# A minibinder for DNA-deoxyinosine glycosylase

The target is DNA-deoxyinosine glycosylase from Burkholderiales.

Target sequence: MDRRIETLILGSFPGQASLNAAQYYAHKHNQFWRLMSAVLDCDLAALPYRARLGALLAHRIGLWDIIAHCERNGSLDSAIRNARHNDFALLKRRAPPLNKVCFNGKTAARCAPQFAGQGYAILLLPSSSPAFTVPFETKLASWRRIVAD

Starting binder: MDEEIEELLEKAFDMYLSGGKDSEEFKELVKKLYKKLEENADGNEEYRRYLAFIRSIFKKAFN

The predicted pose of the binder on its target:
């Protein structure tokens, strides 16, 4: 996690395509990069992966999965409930200017109350997964708030 | 967590993320959820955390 990020986008679990590629949101039908391209007015899909991360960082945006933040135990629901206070001390140390946390999808959003209690601004986002069948433009309306105050 | 509260939380997050956050159904759901949490919040830090979250993030339900 870069020390300069001000906005963090959290997902719940990496999909199998993302694990296989060691890249966030690697599944070809996942709408994440298409949504972020519209939000940043930059064709991220035309960039190699490292350059996409660079473009996000130029807007002080970082990516993290919720499991890397929450303790990895038993069920996902148990892991979300067991998020420890010292995890937020570590987060504040690693990214001091971080002030806004966006939650990509319902599973990640279940962790949002823990972040709100730590003083972060919270944004709940409709999932970038194509399995969440809300129209793209409806998702985009919410996702544009990532860069809004 | 109380099973009814779990169900209400799931429905509230589903409706919020599906674009139903301005509906009267969502507002009634959030008010019911808040009341159930409040009734059971004594000695329960998790429930107090959800109460604070609802007051902040779902505040329009209480117009």
């Amino acid at each position: 996690m870069d020390r300069r990020i001000e906005t963090l986008i959290l997902g719940s679990f990496p999909g199998q395509a993302s694990l296989n590629a060691a890249q966030y949101y690697a599944h070809k039908h996942n709408q994440f990069w298409r949504l972020m391209s519209a939000v940043l007015d930059c064709d991220l899909a035309a960039l190699p992966y490292r350059a996409r991360l660079g473009a996000l960082l130029a807007h002080r945006i970082g990516l993290w999965d919720i499991i890397a933040h929450c303790e990895r135990n038993g069920s996902l629901d148990s892991a979300i409930r067991n998020a420890r206070h010292n995890d937020f001390a570590l987060l504040k140390r690693r990214a001091p200017p971080l002030n806004k946390v966006c939650f990509n999808g319902k599973t990640a959003a279940r962790c949002a109350p823990q972040f709100a209690g730590q003083g972060y601004a919270i944004l709940l986002l409709p999932s970038s997964s194509p399995a969440f069948t809300v129209p793209f433009e409806t998702k985009l309306a919410s996702w544009r708030r990532i860069v809004a105050d | 967590m109380d099973e009814e509260i779990e169900e209400l939380l799931e429905k509230a997050f589903d409706m919020y993320l599906s674009g139903g956050k301005d509906s009267e159904e969502f507002k009634e759901l959030v008010k019911k959820l808040y009341k159930k949490l409040e009734e059971n919040a004594d000695g329960n830090e998790e429930y107090r955390r959800y109460l604070a979250f609802i007051r902040s993030i779902f505040k329009k339900a209480f117009n």

All structures and binding changes here are computer predictions, not laboratory measurements.

## Helix 1 and the target's Lys106 and Arg110

Round 1 assesses the binder's Asp14Phe/Phe53Thr variant, and its predicted binding is far weaker than the starting design's. Asp14, on helix 1, loses the charge that pairs with target Lys106, and Phe53, on helix 3, loses the ring that covers target Ala112 and Pro113. Either loss could matter; the variant cannot be placed reliably.

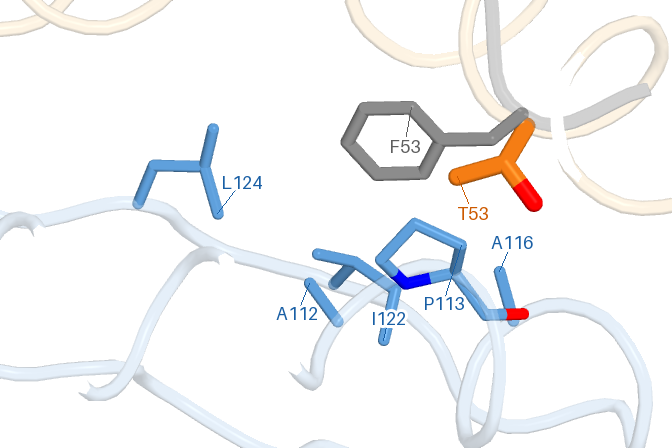
Phe53Thr, overlaid on the earlier pose near target Ala112 and Pro113, with the old side chain gray, the new one orange and target residues blue. Only one of the repeated predictions is pictured each time, with dashes for its possible hydrogen bonds; the text goes by what most predictions agree on, which may be fewer bonds.

In round 2, given Asp14Tyr/Glu46Gly, predicted binding drops. Tyr14 reaches target Phe132 but gives up the Lys106 salt bridge, apparently a poor trade. Binder position 46 only grazes the target either way, though glycine may loosen helix 3.

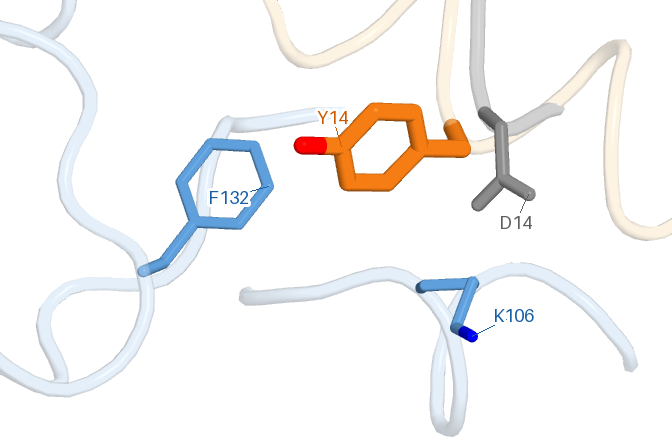
Asp14Tyr with target Lys106 and Phe132.

With round 3's Glu10Asp/Ser56Gln, the binder is predicted to bind better, and this variant becomes the current lead. The shorter Asp10 keeps its salt bridge to target Lys106 but loses the one to Arg110. Gln56 hydrogen-bonds to the backbone of target Tyr120, where serine has no lasting contact, so its longer reach may explain the gain.

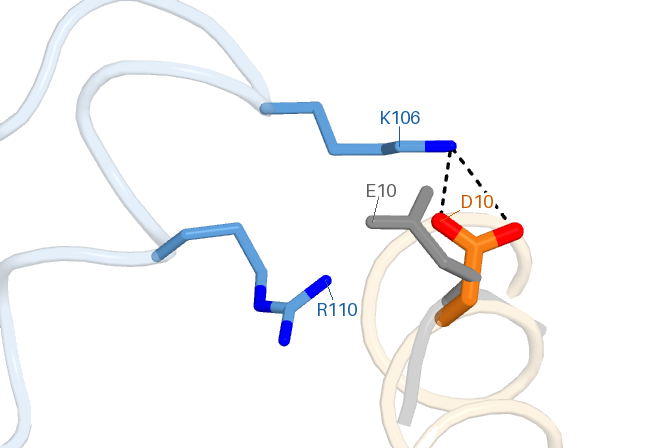
Glu10Asp with target Lys106 and Arg110.

Round 4's Leu9Ile/Phe13Ile variant gains predicted affinity and is carried forward. Ile9 rests against target Arg110, which leucine only brushes. Ile13 keeps target Lys106 and Arg110 but lets go of Ala109 and Leu124, while binder Asp10 now pairs with both basic residues. Removing the ring perhaps lets helix 1 settle against them.

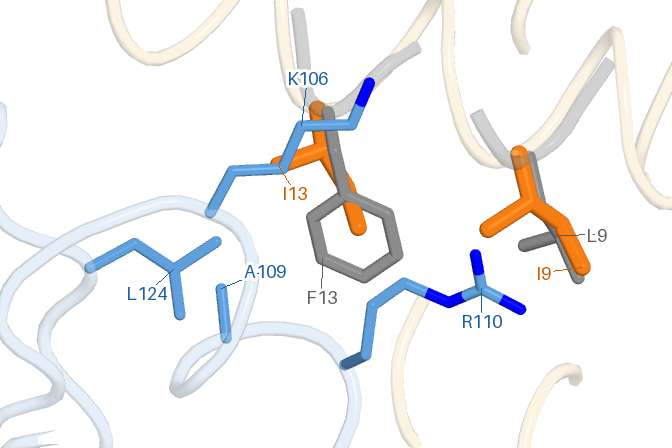
Leu9Ile/Phe13Ile with target Lys106, Ala109, Arg110 and Leu124.

Once Ile13Met/Leu17Val is introduced in round 5, the design becomes a much weaker predicted binder. Met13 trades target Arg110 for Ala109, and Val17 trades target Lys106 for Phe132. Binder Asp10 also loses its Arg110 salt bridge, suggesting a looser hold on this basic patch.

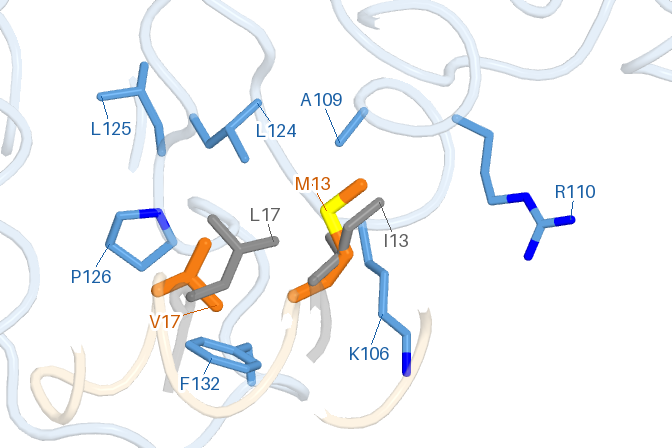
Ile13Met/Leu17Val with target Lys106, Ala109, Arg110 and Phe132.

## Helix 3, target Pro113 and the nearby strand

Versus the current lead, round 6's Arg49Asn/Tyr50Ser/Lys60Gln is predicted to bind better, and all three mutations stay. Asn49 adds target Gln114 to arginine's Pro113 contact, while Ser50 gives up a hydrogen bond to target Arg110 and most of its Pro113 contact. Gln60, replacing an unengaged lysine, hydrogen-bonds to the backbone of target Ile122, as binder Gln56 now does too. Amides can both donate and accept hydrogen bonds, which plausibly suits this strand's backbone.

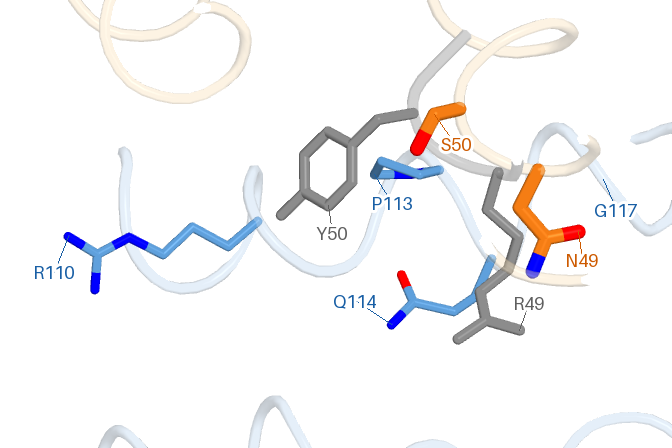
Arg49Asn/Tyr50Ser with target Arg110, Pro113 and Gln114.

Round 7 tests Ile13His/Asn49Trp, whose computed binding is far weaker than the current lead's. In the lead, Ile13 now lies against target Ala109 and Leu124, a nonpolar surface that histidine may suit poorly. Tryptophan might crowd target Pro113 and Gln114, but no dependable pose confirms either idea.

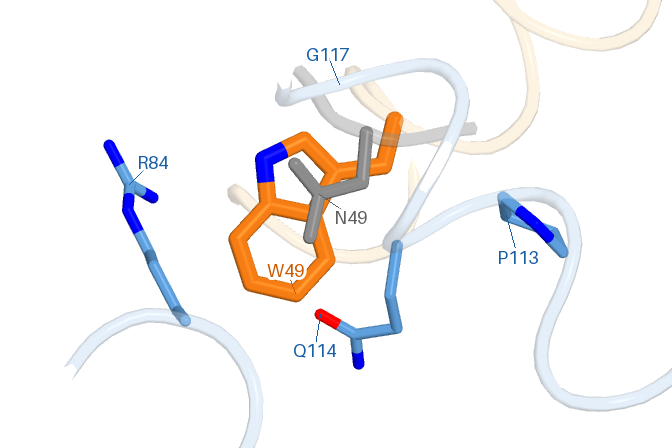
Asn49Trp with target Pro113, Gln114 and Gly117.

Given Tyr16Glu/Gln56Leu in round 8, modelled binding falls. Glu16 still touches target Leu124 but lacks tyrosine's hydrogen bond to Arg145. Leu56 lies against target Ala116 and Ile122, but its side chain cannot hydrogen-bond to the backbone of Tyr120 and Ile122, probably the costlier loss.

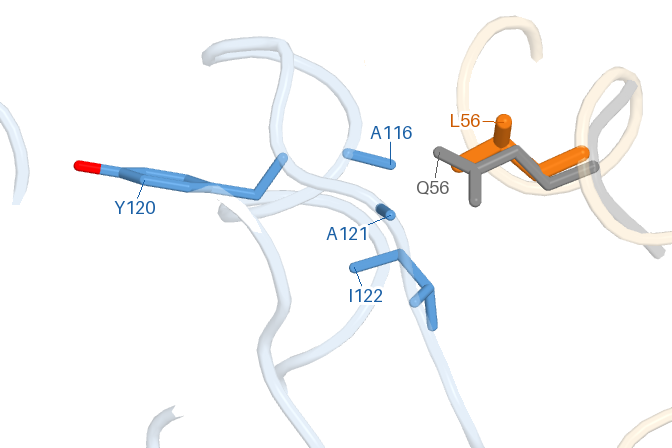
Gln56Leu with target Ala116, Tyr120 and Ile122.

## Around target Leu124 and Leu125

If the binder receives Leu17Tyr/Glu45Lys/Phe53Trp, as in round 9, it is expected to bind far worse. Tyr17 keeps leucine's contacts with target Lys106, Leu124 and Leu125 and adds backbone hydrogen bonds to Phe103, Gly105 and Leu125. However, Trp53 loses phenylalanine's contacts with target Ile122 and Leu124, and binder Asp10 loses its Lys106 bridge. Binder position 45 remains peripheral. The larger rings may be disturbing the surrounding fit.

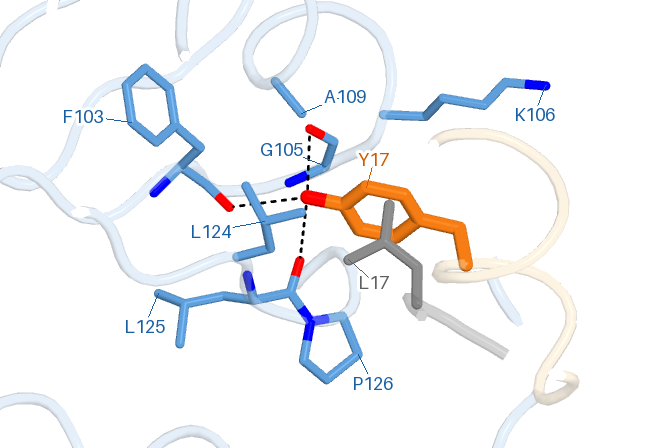
Leu17Tyr with target Phe103, Gly105, Lys106 and Leu125.

Round 10's Asp14Glu/Tyr16Asn variant roughly keeps its predicted affinity and is not adopted. Glu14 preserves the salt bridge to target Lys106. Asn16 stays on target Leu124 without bonding to Arg145, so that bond seems dispensable, although a new one from binder Lys21 to target Ser142 may compensate.

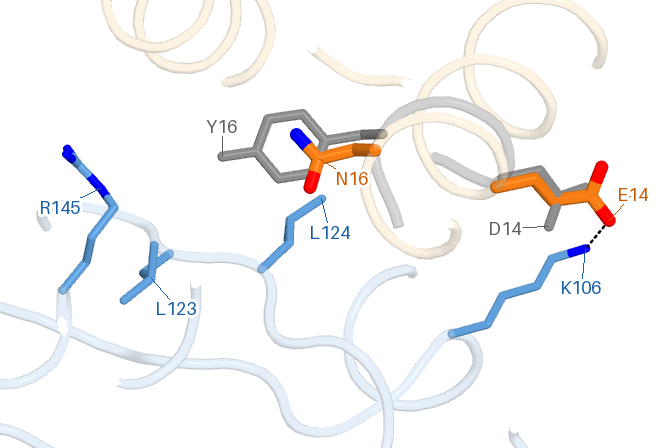
Asp14Glu/Tyr16Asn with target Lys106, Leu124 and Arg145.

Once round 11 introduces Leu17Gln/Ala52Met, the design is expected to be a weaker binder. Gln17 hydrogen-bonds to the backbone of target Gly105, Lys106 and Leu125, and Met52 extends from target Ala116 to Gly117. The added contacts do not explain the decline; burying a polar amide may cost more than its bonds repay.

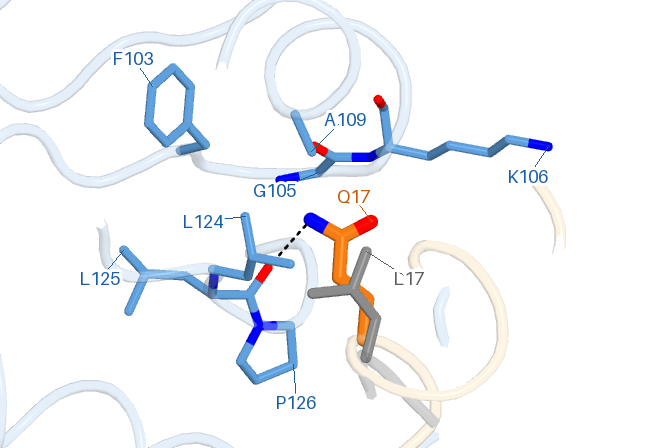
Leu17Gln with target Gly105, Lys106 and Leu125.

Against the current lead, round 12's Leu17Val/Phe53Trp/Gln60Met is predicted to bind worse. Each mutation surrenders something: Val17 loses target Lys106, Trp53 loses target Ala112, and Met60 cannot keep the backbone hydrogen bond to target Ile122. Their shares cannot be separated.

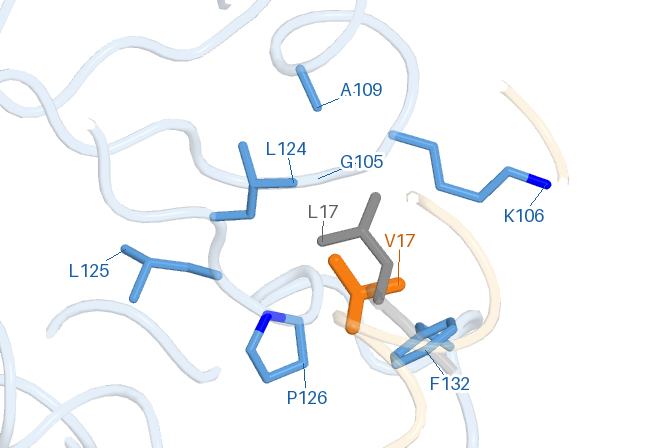
Leu17Val with target Lys106, Leu124 and Leu125.

## Along the target helix from Lys106 to Gly117

Round 13 examines Asn49Ile/Phe53Tyr, and its modelled binding is far weaker. With no trustworthy pose, the new contacts are unknown. Tyrosine may push a hydroxyl into the nonpolar patch of target Ala112, Pro113, Ile122 and Leu124, or branched isoleucine may fit badly beside Pro113.

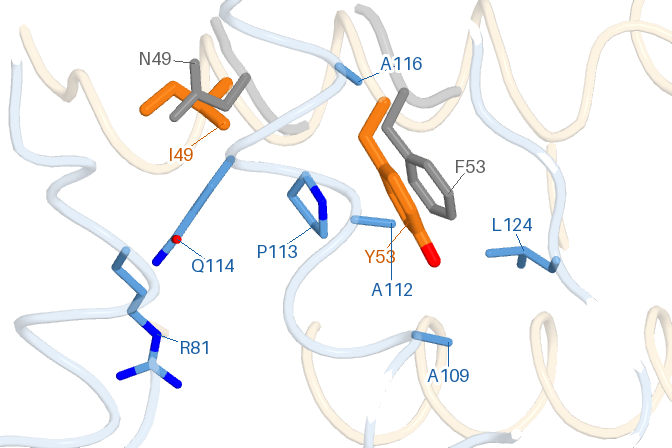
Asn49Ile/Phe53Tyr with target Ala112, Pro113, Gln114 and Leu124.

With Ile13Lys/Leu17Phe in round 14, computed binding declines. Lys13 leaves target Leu124 and only skims Ala109 and Arg110, bringing positive charge to an already basic patch. Phe17 spreads onto target Gly105, Ala109 and Pro126, but binder Asp10 loses its Lys106 bridge. Charge and bulk could both contribute.

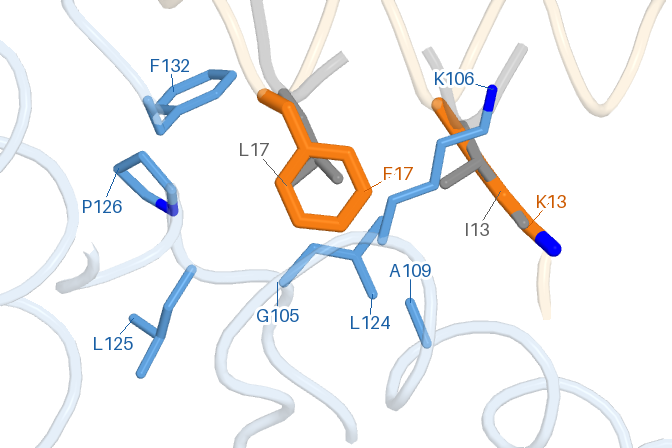
Ile13Lys/Leu17Phe with target Lys106, Ala109 and Leu124.

Given round 15's Ile13Val/Asn49Val/Gln56Asn, the binder is expected to bind much worse. Its placement is uncertain, but the shorter Val13 and Asn56 may fall short of target Leu124 and the strand backbone, respectively. Val49 also replaces the amide beside target Gln114 with a branched, nonpolar group.

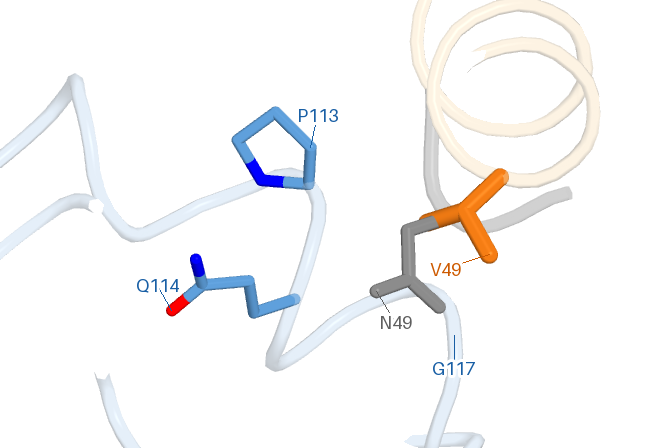
Asn49Val with target Pro113, Gln114 and Gly117.

The Tyr16Lys/Leu17Pro variant of round 16 has about the same predicted affinity, leaving the current lead in place. Lys16 keeps target Leu124 but not Arg145, and Pro17 retains only target Lys106. Binder Asp10 and Asp14 both lose their Lys106 bridges, while Asp14 and Ile13 pick up target Arg110. These contacts hardly explain the tie, especially as proline usually disrupts helices.

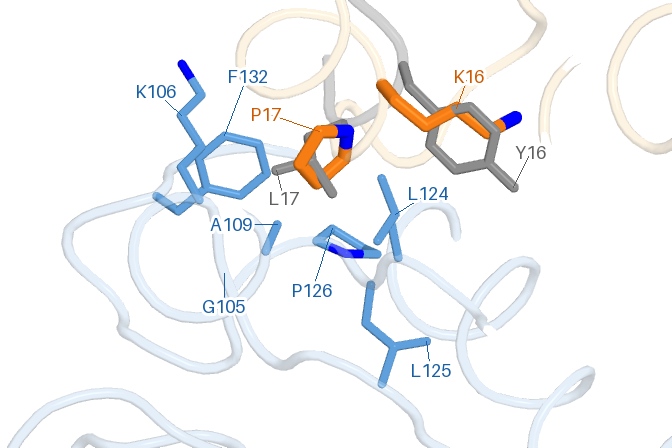
Tyr16Lys/Leu17Pro with target Lys106, Leu124 and Leu125.

Once Asp14Tyr/Ala52Thr is made in round 17, the design becomes a weaker predicted binder. Thr52 keeps alanine's contact with target Ala116. Tyr14 still touches target Lys106, but neither it nor binder Asp10 forms a salt bridge there. Unlike in round 16, no replacement bridge appears, which may account for the difference.

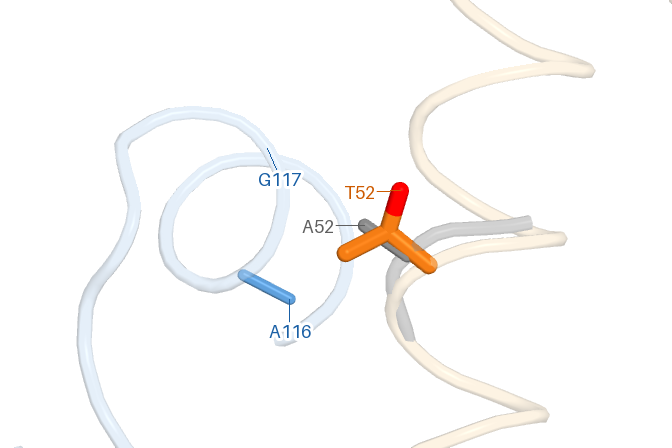
Ala52Thr with target Ala116 and Gly117.

Versus the current lead, round 18's Leu8Met/Ser23Gly/Asn49Phe is predicted to bind about equally well and is not kept. Binder positions 8 and 23 make no lasting target contact before or after. Phe49 retains target Pro113 and Gln114 and adds Gly117, so a ring seems tolerable here.

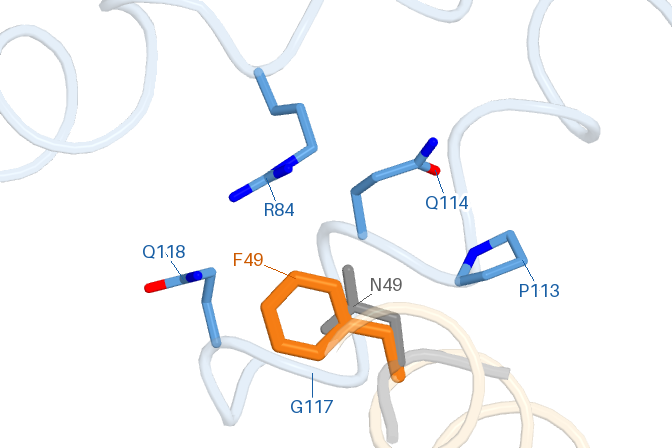
Asn49Phe with target Pro113, Gln114 and Gly117.

Round 19 assesses Asn49Phe/Ala52Leu, and its predicted binding is weaker than the current lead's. Leu52 stays on target Ala116, while Phe49 touches target Gln114 and Gly117 but loses Pro113. Since Phe49 is tolerated in round 18, the bulk of Leu52, alone or beside that ring, is the likelier cause.

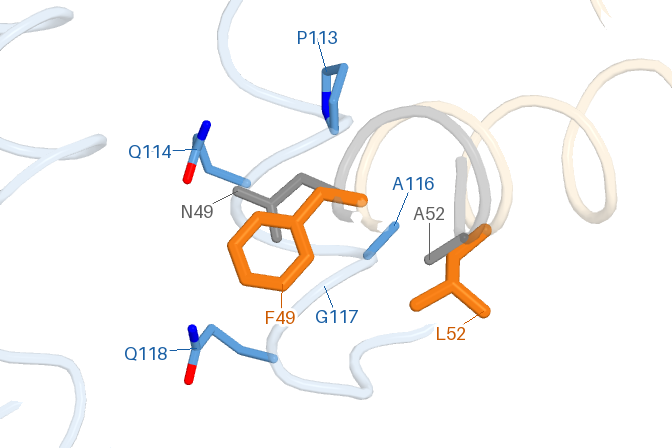
Asn49Phe/Ala52Leu with target Pro113, Gln114, Ala116 and Gly117.

## The whole interface

The best design is the round 6 lead, Leu9Ile/Glu10Asp/Phe13Ile/Arg49Asn/Tyr50Ser/Ser56Gln/Lys60Gln. It has a confidently modelled interface and is predicted to bind far better than the starting binder.

Final binder: MDEEIEELIDKAIDMYLSGGKDSEEFKELVKKLYKKLEENADGNEEYRNSLAFIRQIFKQAFN

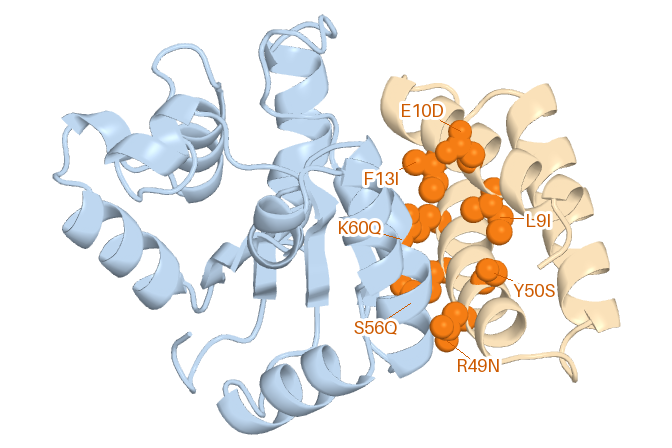
The final complex, with the target pale blue, the binder pale orange and side chains that differ from the start as orange spheres.

Every round combines mutations, so preferences at single positions are inferences. On binder helix 1, the predictions favor acids at 10 and 14, facing target Lys106 and Arg110, and medium-sized aliphatic side chains, Ile13 and Leu17, around target Ala109, Leu124 and Leu125. Position 16 looks more permissive.

On binder helix 3, they favor Phe53 on the nonpolar patch around target Pro113, with Ile57 beside it on target Leu124, and a small Ala52 against target Ala116. Glutamines at 56 and 60 supply hydrogen bonds to the target backbone at Tyr120 and Ile122, and position 49 accepts asparagine or phenylalanine.

The predictions disfavor variants that put an aromatic at binder position 14 or 17, replace Ile13 or Phe53, enlarge Ala52, remove either glutamine, or carry tryptophan, isoleucine or valine at 49. Extra contacts alone are a poor guide to predicted affinity, especially when they come at the expense of existing salt bridges or packing.